# Shaping a nanobody interface with Helicobacter DsbC

The target is a putative thiol:disulfide interchange protein, DsbC, from Helicobacter. Its binding site combines several loops with a short stretch of strand and parts of nearby helices.

Target sequence: MRFFSGLFLALGLFFVGCKDDKKIDSNAFSSGKEMQQDAKDAAQNIDKKSYAGLEGVFQDTGDITANGKYLLLVFGKNNCSYCEKLKNDLKKHKDLQEELKKDFSPYYINISYEKTHNFSFSDHQSAKVMTSQLANNIYSIRVTPTLIFGEKDGKTILEIPGYVRPEEFQKILAFITEGSWKKAKDAKERMGLLRKYLN

Starting nanobody sequence: QVQLVETGGGLVQPGGSLRLSCTASGFTFDNSLWNWVRQAPGKGLEWLSSISDFSDSALYADSVKGRFTISRDNAKNTLYLQMNSLQPDDTAVYFCAKIVFGSFLDVETYWGQGTQVTVSS

Predicted structure:
């Protein structure tokens, strides 16, 4: 039986800010069997321990949406010392946690696990993607942690590779919410404006 | 001490191929980016390609895209650059580099000694 290729083609249209050549893999639609409830719970929760103690900041990754705010995706992995340092810093900085919750829709994506995410922009559209597709094909993550900031329509504002100190993190959040980056014509210029702002 | 050692350079005729290797030792950190960079005579450094230590996804400069292929073998701590369809303007010293992203503003870059590639008839 052929997969529903129409939905797969729509994925390419809904992934704003991604330059990946998404012609390749319809295998995401091959898993149609119904799971037992305990197995469904395990599959949905496989990554939750990745942000233990930060569940009040990072949302469940089963449904990724901007919810009328700026999207923040923090990509991490197992055995990543700088990922742990970033999370430990967040635990210690309640003001930073409140800033994140106020204007951002934050998610922690652990690329060491593979699960299906429902990726939604504006409550009328969504696409199902696997963690590996999100990390490798859509955002091309090459180091962890990496912070991806997006608009509510999914367009990428900034990609921040590497560890970010709490003070820098707060400045990056302010830079996004103040909006001076909107005058830039492309991602390279936005990063240049950010570098000036951080100095 | 951390060290990167390149091998595989040499003299090759136009249209020929070479495979460069870079072996890393003494690194105690993860989360780095492997790179190939070259310096032609009298010119600055030119970035060629990057690959992470955990993803198969690679980046290429337009000048080498389609001709050069970056790869790695993590078990051997070795980076490779397959260079095909070499031309005289590919003549340069080729460097392996690792970038460690321990801080967004203060990345650390480690360099090898370089290996000479000469493309000449």
């Amino acid at each position: 039986m052929r997969f529903f290729s129409g939905l797969f083609l729509a994925l390419g249209l809904f992934f704003v800010g991604c330059k990946d050549d998404k012609k390749i893999d319809s295998n995401a639609f091959s898993s149609g069997k119904e799971m037992q409830q305990d197995a469904k719970d395990a599959a949905q929760n496989i990554d939750k321990k990745s942000y233990a103690g930060l569940e009040g900041v990072f949302q469940d990754t089963g449904d990724i949406t901007a919810n009328g705010k700026y999207l923040l995706l923090v990509f991490g992995k197992n055995n990543c010392s700088y990922c742990e340092k970033l999370k430990n810093d967040l635990k210690k900085h309640k003001d930073l946690q409140e800033e994140l919750k106020k204007d951002f829709s934050p998610y922690y994506i652990n690329i060491s696990y593979e699960k299906t995410h429902n990726f939604s922009f504006s409550d009328h559209q969504s696409a199902k993607v696997m963690t590996s597709q999100l990390a490798n094909n859509i955002y091309s993550i090459r180091v962890t942690p990496t912070l991806i900031f997006g608009e509510k329509d999914g367009k990428t504002i900034l990609e921040i590779p590497g560890y970010v100190r709490p003070e820098e993190f707060q400045k990056i959040l302010a830079f996004i919410t103040e909006g001076s980056w909107k005058k830039a014509k492309d991602a390279k210029e936005r990063m240049g404006l950010l570098r000036k702002y951080l100095n | 001490q951390v060290q990167l050692v390149e091998t595989g350079g040499g003299l090759v005729q136009p249209g020929g191929s070479l495979r460069l290797s870079c072996t890393a030792s003494g690194f105690t950190f993860d989360n780095s980016l492997w790179n190939w960079v070259r310096q032609a005579p009298g010119k600055g450094l030119e970035w060629l390609s990057s690959i992470s230590d955990f993803s198969d996804s690679a980046l290429y400069a337009d000048s080498v895209k389609g001709r050069f292929t970056i790869s790695r073998d993590n078990a051997k701590n070795t980076l490779y650059l397959q260079m095909n369809s070499l031309q005289p303007d590919d003549t340069a010293v080729y460097f392996c580099a690792k970038i460690v992203f321990g801080s967004f503003l203060d990345v650390e870059t480690y360099w090898g000694q370089g290996t000479q590639v000469t493309v000449s008839s």

All structures and binding outcomes here are computed predictions, not measurements. Residues are numbered sequentially along each chain, not by an antibody scheme. Every change is made in the binder, and each candidate is built from the best design so far.

## The target loops around R142 and C80

The L59->F mutant is predicted to bind less avidly than the starting design. In the binder's CDR2, L59 rests against target R142. With phenylalanine there, the complex has no reliably modelled pose. The rigid ring may fit this spot less easily than leucine does, and L59 stays.

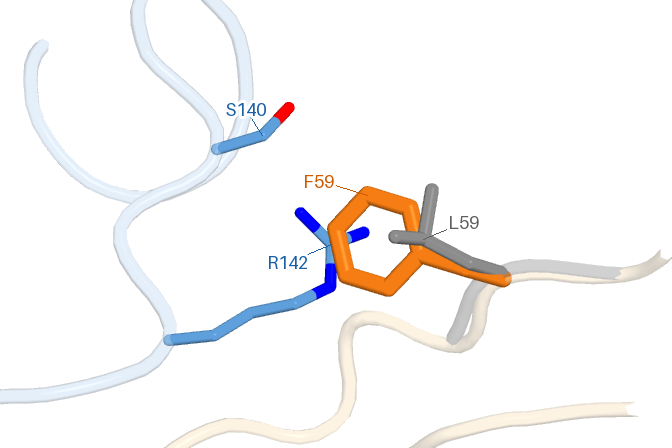
L59->F is overlaid on the earlier pose, with the old side chain gray, the new one orange, and target S140 and R142 blue. These views use one predicted model apiece and draw its polar contacts as dashes; the text counts only contacts that most of the models share.

As for D30->L/G102->W, the binder is expected to end up binding worse. D30 in CDR1 grazes target K77, N79, C80 and S81, while G102 in CDR3 lightly meets target Y82 and Y163. Both become bulky and hydrophobic, and no dependable pose emerges. Either change could be responsible, and neither is kept.

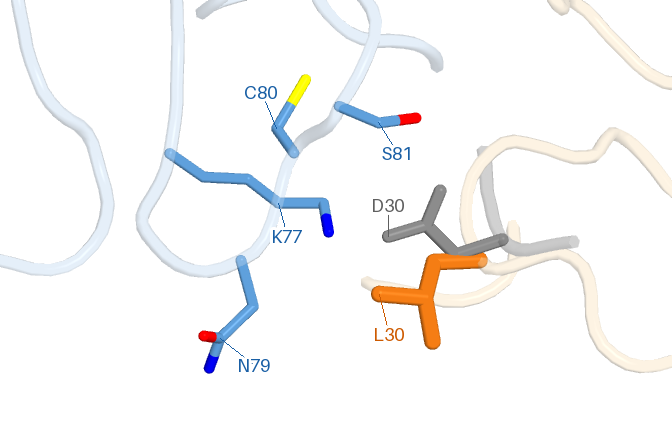
D30->L is overlaid on the earlier pose beside target K77, N79, C80 and S81.

The predicted effect of F54->R on binding is unfavorable. F54 in CDR2 nestles among target K77, I111 and the loop from I141 to T144. The arginine variant cannot be placed with confidence. Trading a nonpolar ring for a positive charge near target K77 and R142 plausibly costs packing and adds repulsion, so the starting design stands.

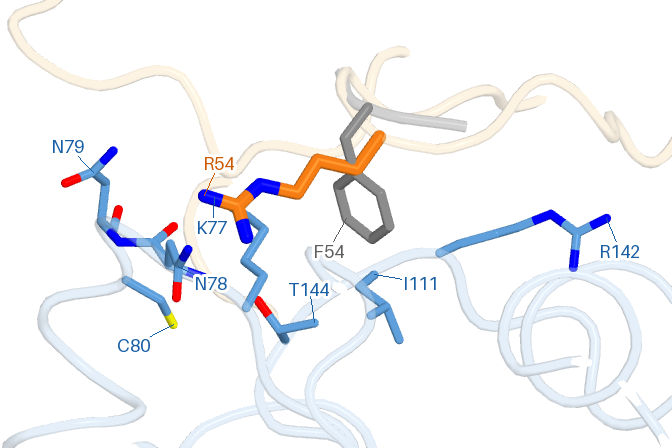
F54->R is overlaid on the earlier pose near target K77, I111, R142 and T144.

## Around target V143 and P161

The F101->Y variant's modelled affinity probably rises above that of the starting design. F101 in CDR3 lies against target V143 and P161. Tyrosine keeps those contacts, reaches target V16 and G162, and forms a backbone-to-backbone hydrogen bond with target Y163. That bond does not use the new hydroxyl, so the benefit may come from how the loop settles. Y101 is carried forward.

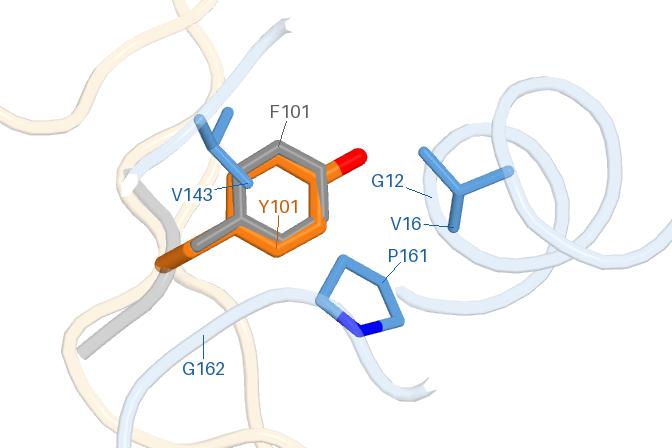
F101->Y is shown with the old binder overlaid on the new pose, near target V16, V143, P161 and G162.

The L33->F/G102->F mutant is expected to bind more avidly than the best design so far. In CDR1, L33 only brushes target R142 and V143, whereas F33 packs against both. Binder position 102 remains in marginal contact with target Y82 and Y163.

Elsewhere, binder S55 gains a hydrogen bond to target N136, binder S57 trades its bond to target R142 for packing against N136, and binder L59 meets target S140. Binder D30 loses its packing against target C80, and Y101 its backbone bond to target Y163. The broad ring at position 33 is a plausible source of the gain, but its effect is not isolated. Both changes are kept.

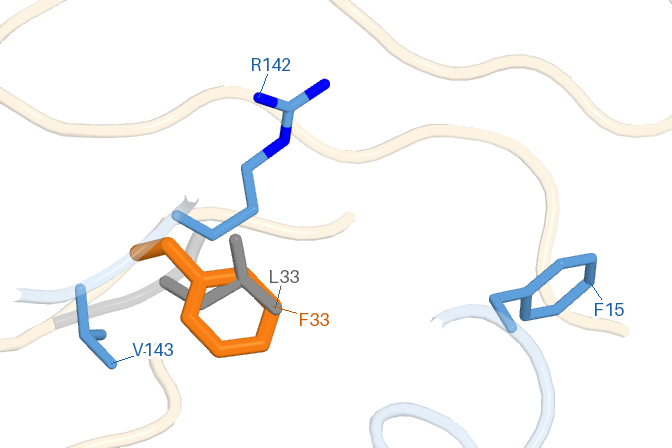
L33->F is shown beside target F15, R142 and V143.

With Y101->F, the binder ends up binding far worse in the prediction. Either ring contacts target V143, P161 and G162, but the pose shifts and binder L59 loses its contact with target S140. The local packing does not explain so large a drop. Y101 stays.

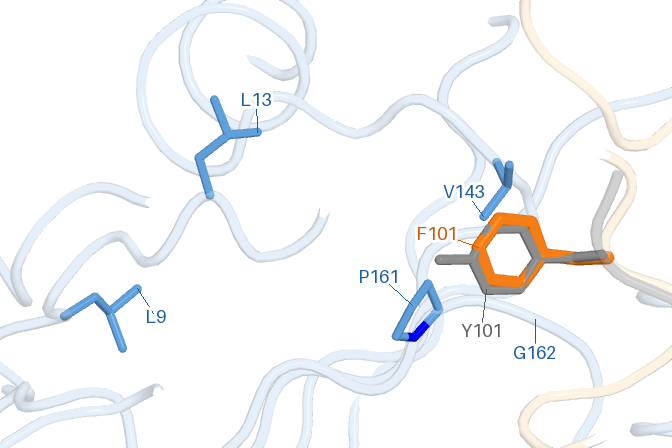
Y101->F is shown with target L9, L13, V143, P161 and G162.

The computed effect of A58->G on binding is favorable. Neither residue at this CDR2 position touches the target consistently, and binder S57 and L59 lose their packing against target N136 and S140, respectively. The contacts do not account for the gain, although glycine may let the backbone relax. G58 is carried forward.

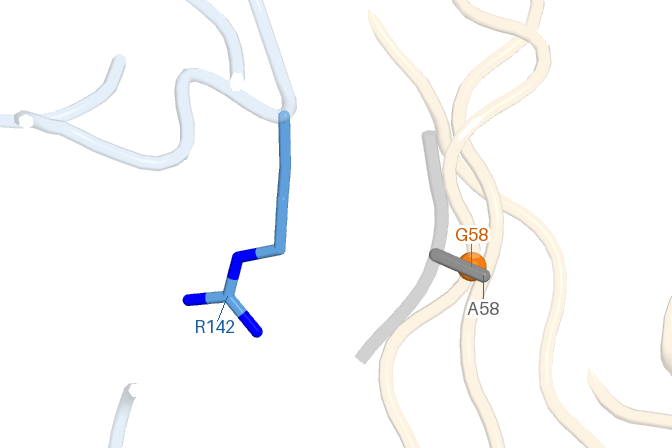
A58->G is shown with target R142.

With G58 in place, the Y101->F variant's predicted affinity probably stays level with that of the best design so far. Phenylalanine retains target V143, P161 and G162 and adds target F14. Binder S57 and L59 regain their packing, while binder N31 loses its hydrogen bond to the backbone of target T144. The hydroxyl's value therefore seems to depend on the surrounding sequence. With no clear gain, Y101 remains.

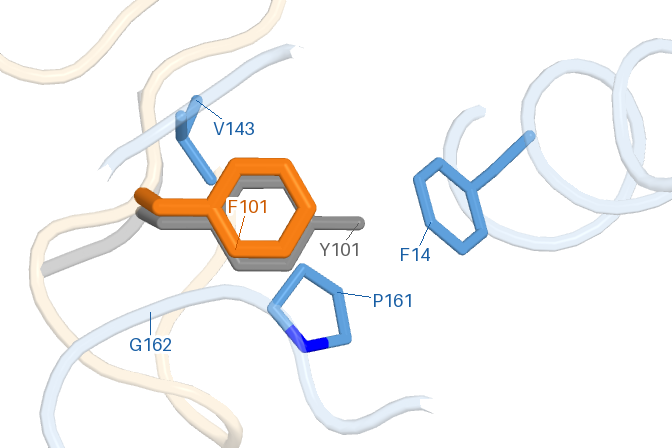
Y101->F is shown with target F14, V143, P161 and G162.

## CDR1 and CDR2 along the target's I141–T144 loop

The F54->Y mutant is predicted to bind less avidly than the best design so far. F54 sits against target K77, I111, I141, R142 and V143. Tyrosine makes a hydrogen bond to the backbone of I141 but gives up packing against I141 and V143. A hydroxyl must shed water to enter an interface, and the new bond may not repay that cost and the lost packing. F54 stays.

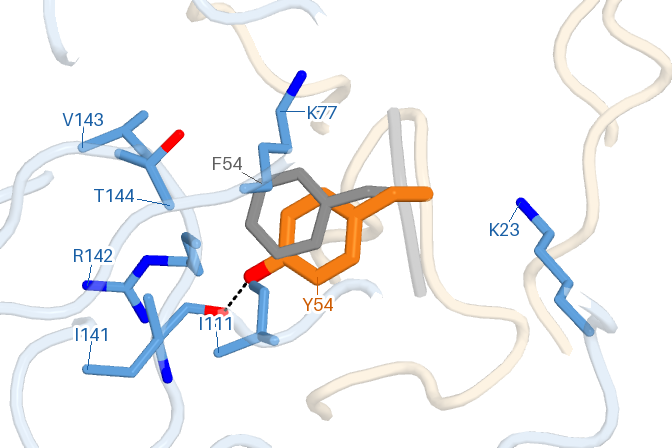
F54->Y is shown among target K77, I111, I141, R142, V143 and T144.

As for F54->N, the binder is expected to end up binding far worse. A short polar amide replaces the ring that spans target K77, I111 and I141 through V143, and no trustworthy pose results. Asparagine probably offers too little nonpolar surface for this patch. The change is dropped.

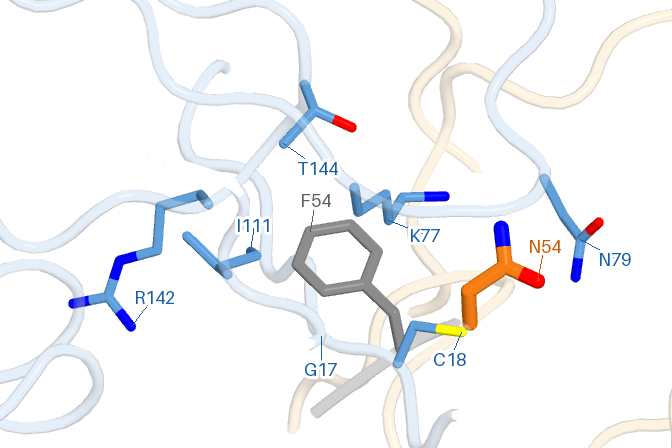
F54->N is overlaid on the earlier pose near target K77, N79, I111, R142 and T144.

The modelled effect of D30->G/S32->G on binding is unfavorable. In CDR1, D30 now forms a hydrogen bond with target S81, whereas G30 merely skims target K77. Binder position 32 hardly touches target R142 and V143 in either form. The lost bond or a floppier loop could explain the result, and neither change is kept.

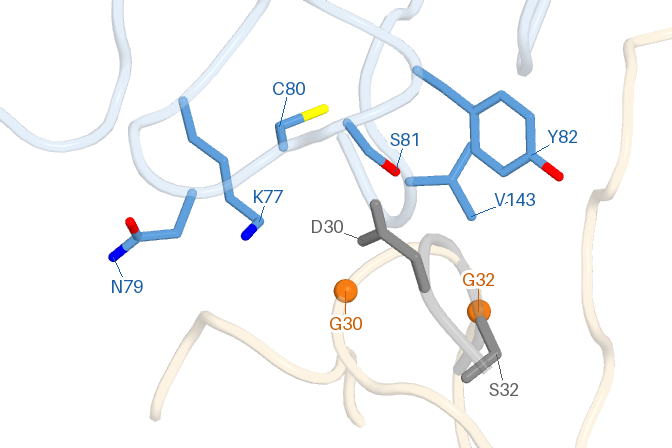
D30->G/S32->G is shown near target K77, C80, S81, Y82 and V143.

The F33->L/I99->G variant's computed affinity probably sinks far below that of the best design so far. Leucine keeps target R142 and picks up F15, but loses the ring's packing against V143. In CDR3, I99 has no persistent target contact, and glycine only grazes target F8. Removing the isoleucine might weaken support for the loop, though the two effects cannot be separated. F33 and I99 stay.

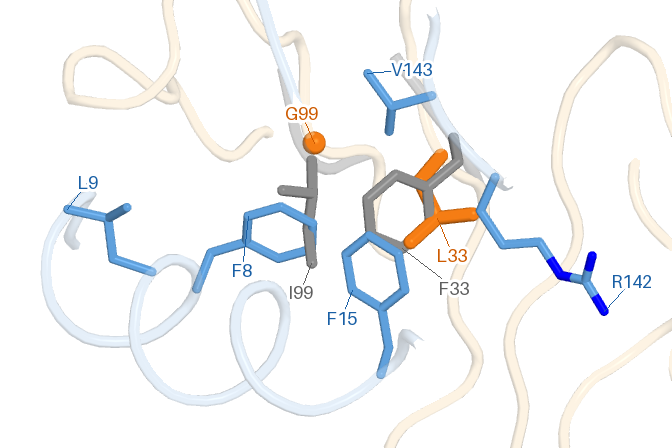
F33->L/I99->G is shown with target F8, F15, R142 and V143.

The F33->L/F102->Y mutant is expected to bind less avidly than the best design so far. Leucine again holds on to target R142 but not V143. Tyrosine, like F102, only skirts target Y82 and Y163, adding a faint contact with target R2. This fits a preference for phenylalanine at binder position 33, although that position is never changed alone. Both phenylalanines remain.

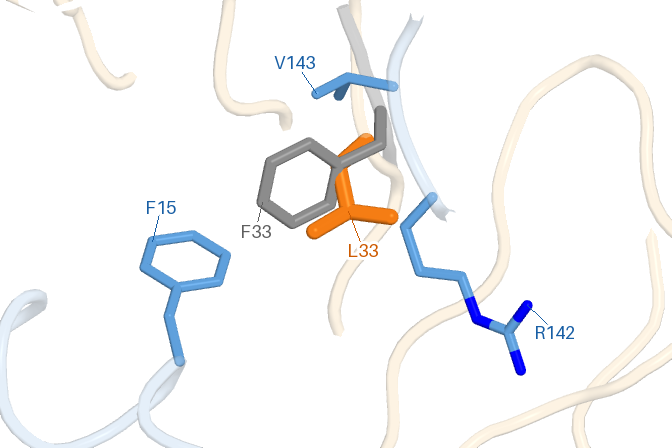
F33->L is shown beside target F15, R142 and V143.

## CDR3 against target Y163 and the helices

With S103->M, the binder ends up binding far worse in the prediction. Serine and methionine both lie against target Y163, but the pose moves and binder L105 loses contact with target E168. The longer side chain may fit only by displacing CDR3, so S103 stays.

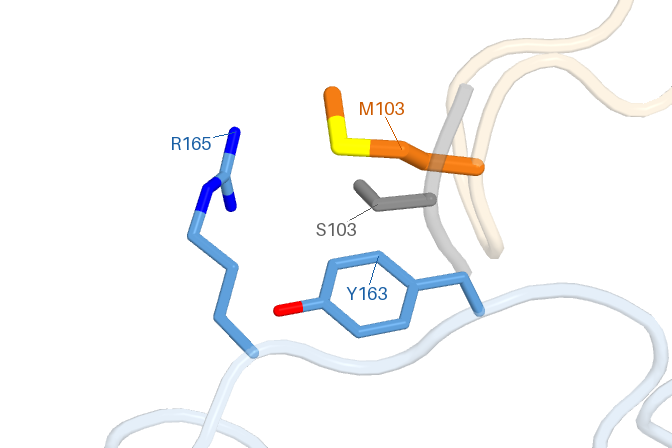
S103->M is shown beside target Y163 and R165.

The predicted effect of F104->L on binding is strongly unfavorable. F104 occupies a largely hydrophobic pocket formed by target I160, P161, V164, M191, L194 and R195, and its backbone hydrogen-bonds to that of target Y163. Leucine contacts only target I160 and L198 and lacks the bond.

Binder S103 and L105 also lose their packing, and binder N31 its hydrogen bond to target T144. These wider losses suggest that the ring helps seat the whole binder. F104 is retained.

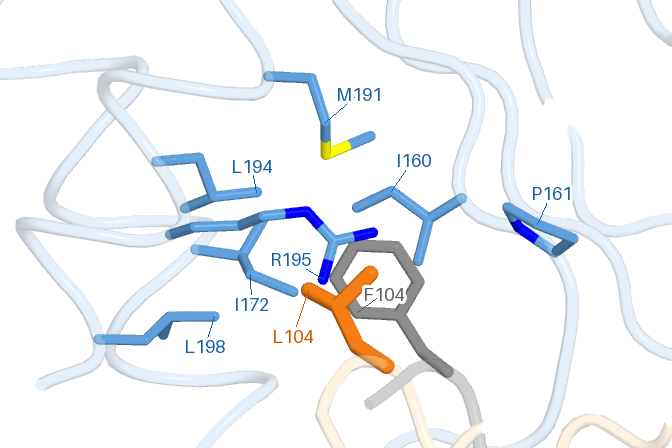
F104->L is shown among target I160, P161, M191, L194, R195 and L198.

The T109->V variant's modelled affinity probably rises above that of the best design so far. Near the end of CDR3, T109 scarcely reaches target F3, while valine packs against target F8. Valine has nearly the same shape but carries a methyl in place of the hydroxyl, which likely suits this hydrophobic helix. The gain comes despite the loss of binder N31's hydrogen bond to target T144. V109 is carried forward.

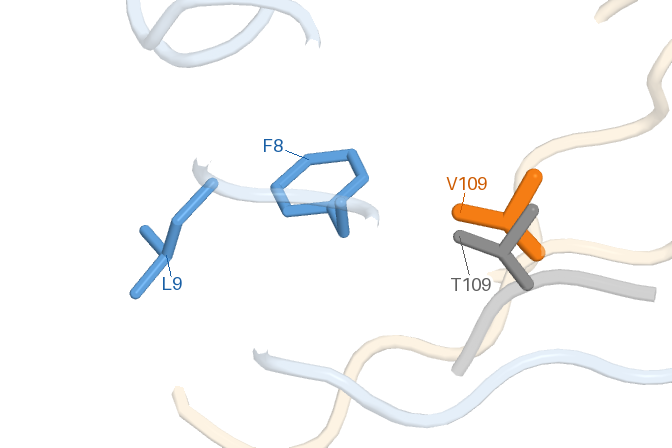
T109->V is shown beside target F8 and L9.

## CDR2 against target K77 and I111

The F54->M mutant is predicted to bind far less avidly than the best design so far. Methionine preserves contact with target K77, I111, R142, V143 and T144, losing only I141. That small difference does not readily explain the size of the drop. A flexible chain may be a poor substitute for a flat, rigid ring even when both are hydrophobic. F54 stays.

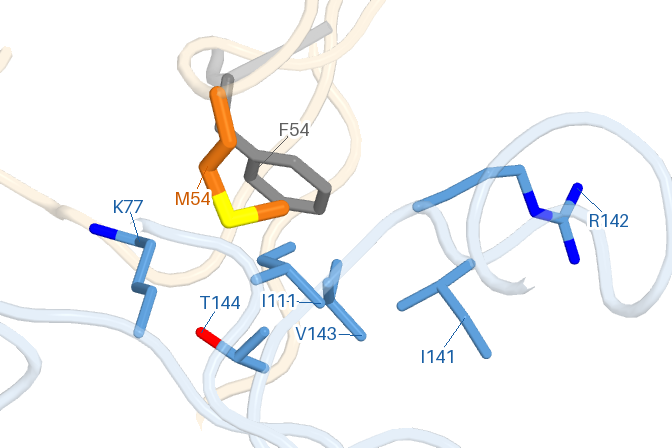
F54->M is shown among target K77, I111, I141, R142, V143 and T144.

## The interface as a whole

The best design overall carries L33->F/A58->G/F101->Y/G102->F/T109->V. It is predicted to bind far better than the starting nanobody, and its interface is modelled with confidence.

Final sequence: QVQLVETGGGLVQPGGSLRLSCTASGFTFDNSFWNWVRQAPGKGLEWLSSISDFSDSGLYADSVKGRFTISRDNAKNTLYLQMNSLQPDDTAVYFCAKIVYFSFLDVEVYWGQGTQVTVSS

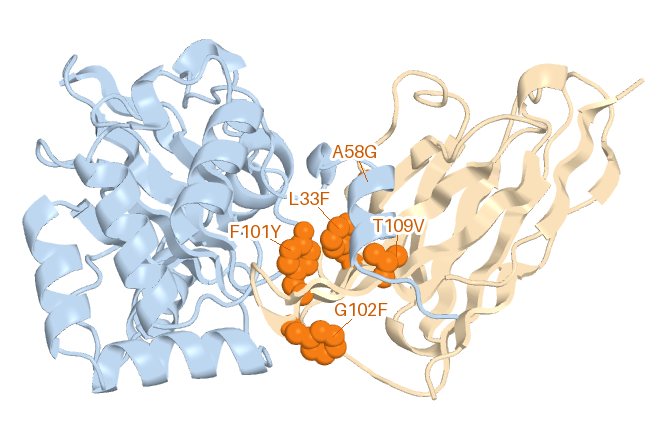
The final complex is shown with the target pale blue, the binder pale orange and the changed side chains as orange spheres.

The predictions favor a binder anchored by phenylalanines at positions 54 and 104. F54 covers target K77, I111 and the I141–T144 loop, and outperforms arginine, tyrosine, asparagine and methionine. F104 sits between the target's I160–P161 strand and the helix bearing M191 and L198, with a backbone bond to target Y163. Leucine is a poor replacement there.

Around these anchors, the predictions favor an aromatic ring at binder position 101 against target V143 and P161, with tyrosine matching or beating phenylalanine. They also favor a small serine at 103, a nonpolar valine at 109 against target F8, and glycine at 58, whose benefit appears indirect. Binder F33 against target R142, D30 bonded to target S81, and S32, I99 and F102 are worth retaining, though their support comes only from paired changes.

In the final model, the target's hydrophobic N-terminal stretch also meets binder W47, I99, V107 and W111, and binder E108 forms a salt bridge with target R2, but no candidate tests those contacts individually. The predictions argue against replacing either anchor, adding bulk at binder position 59 or 103, or giving up snug nonpolar packing at position 54 for a hydrogen bond.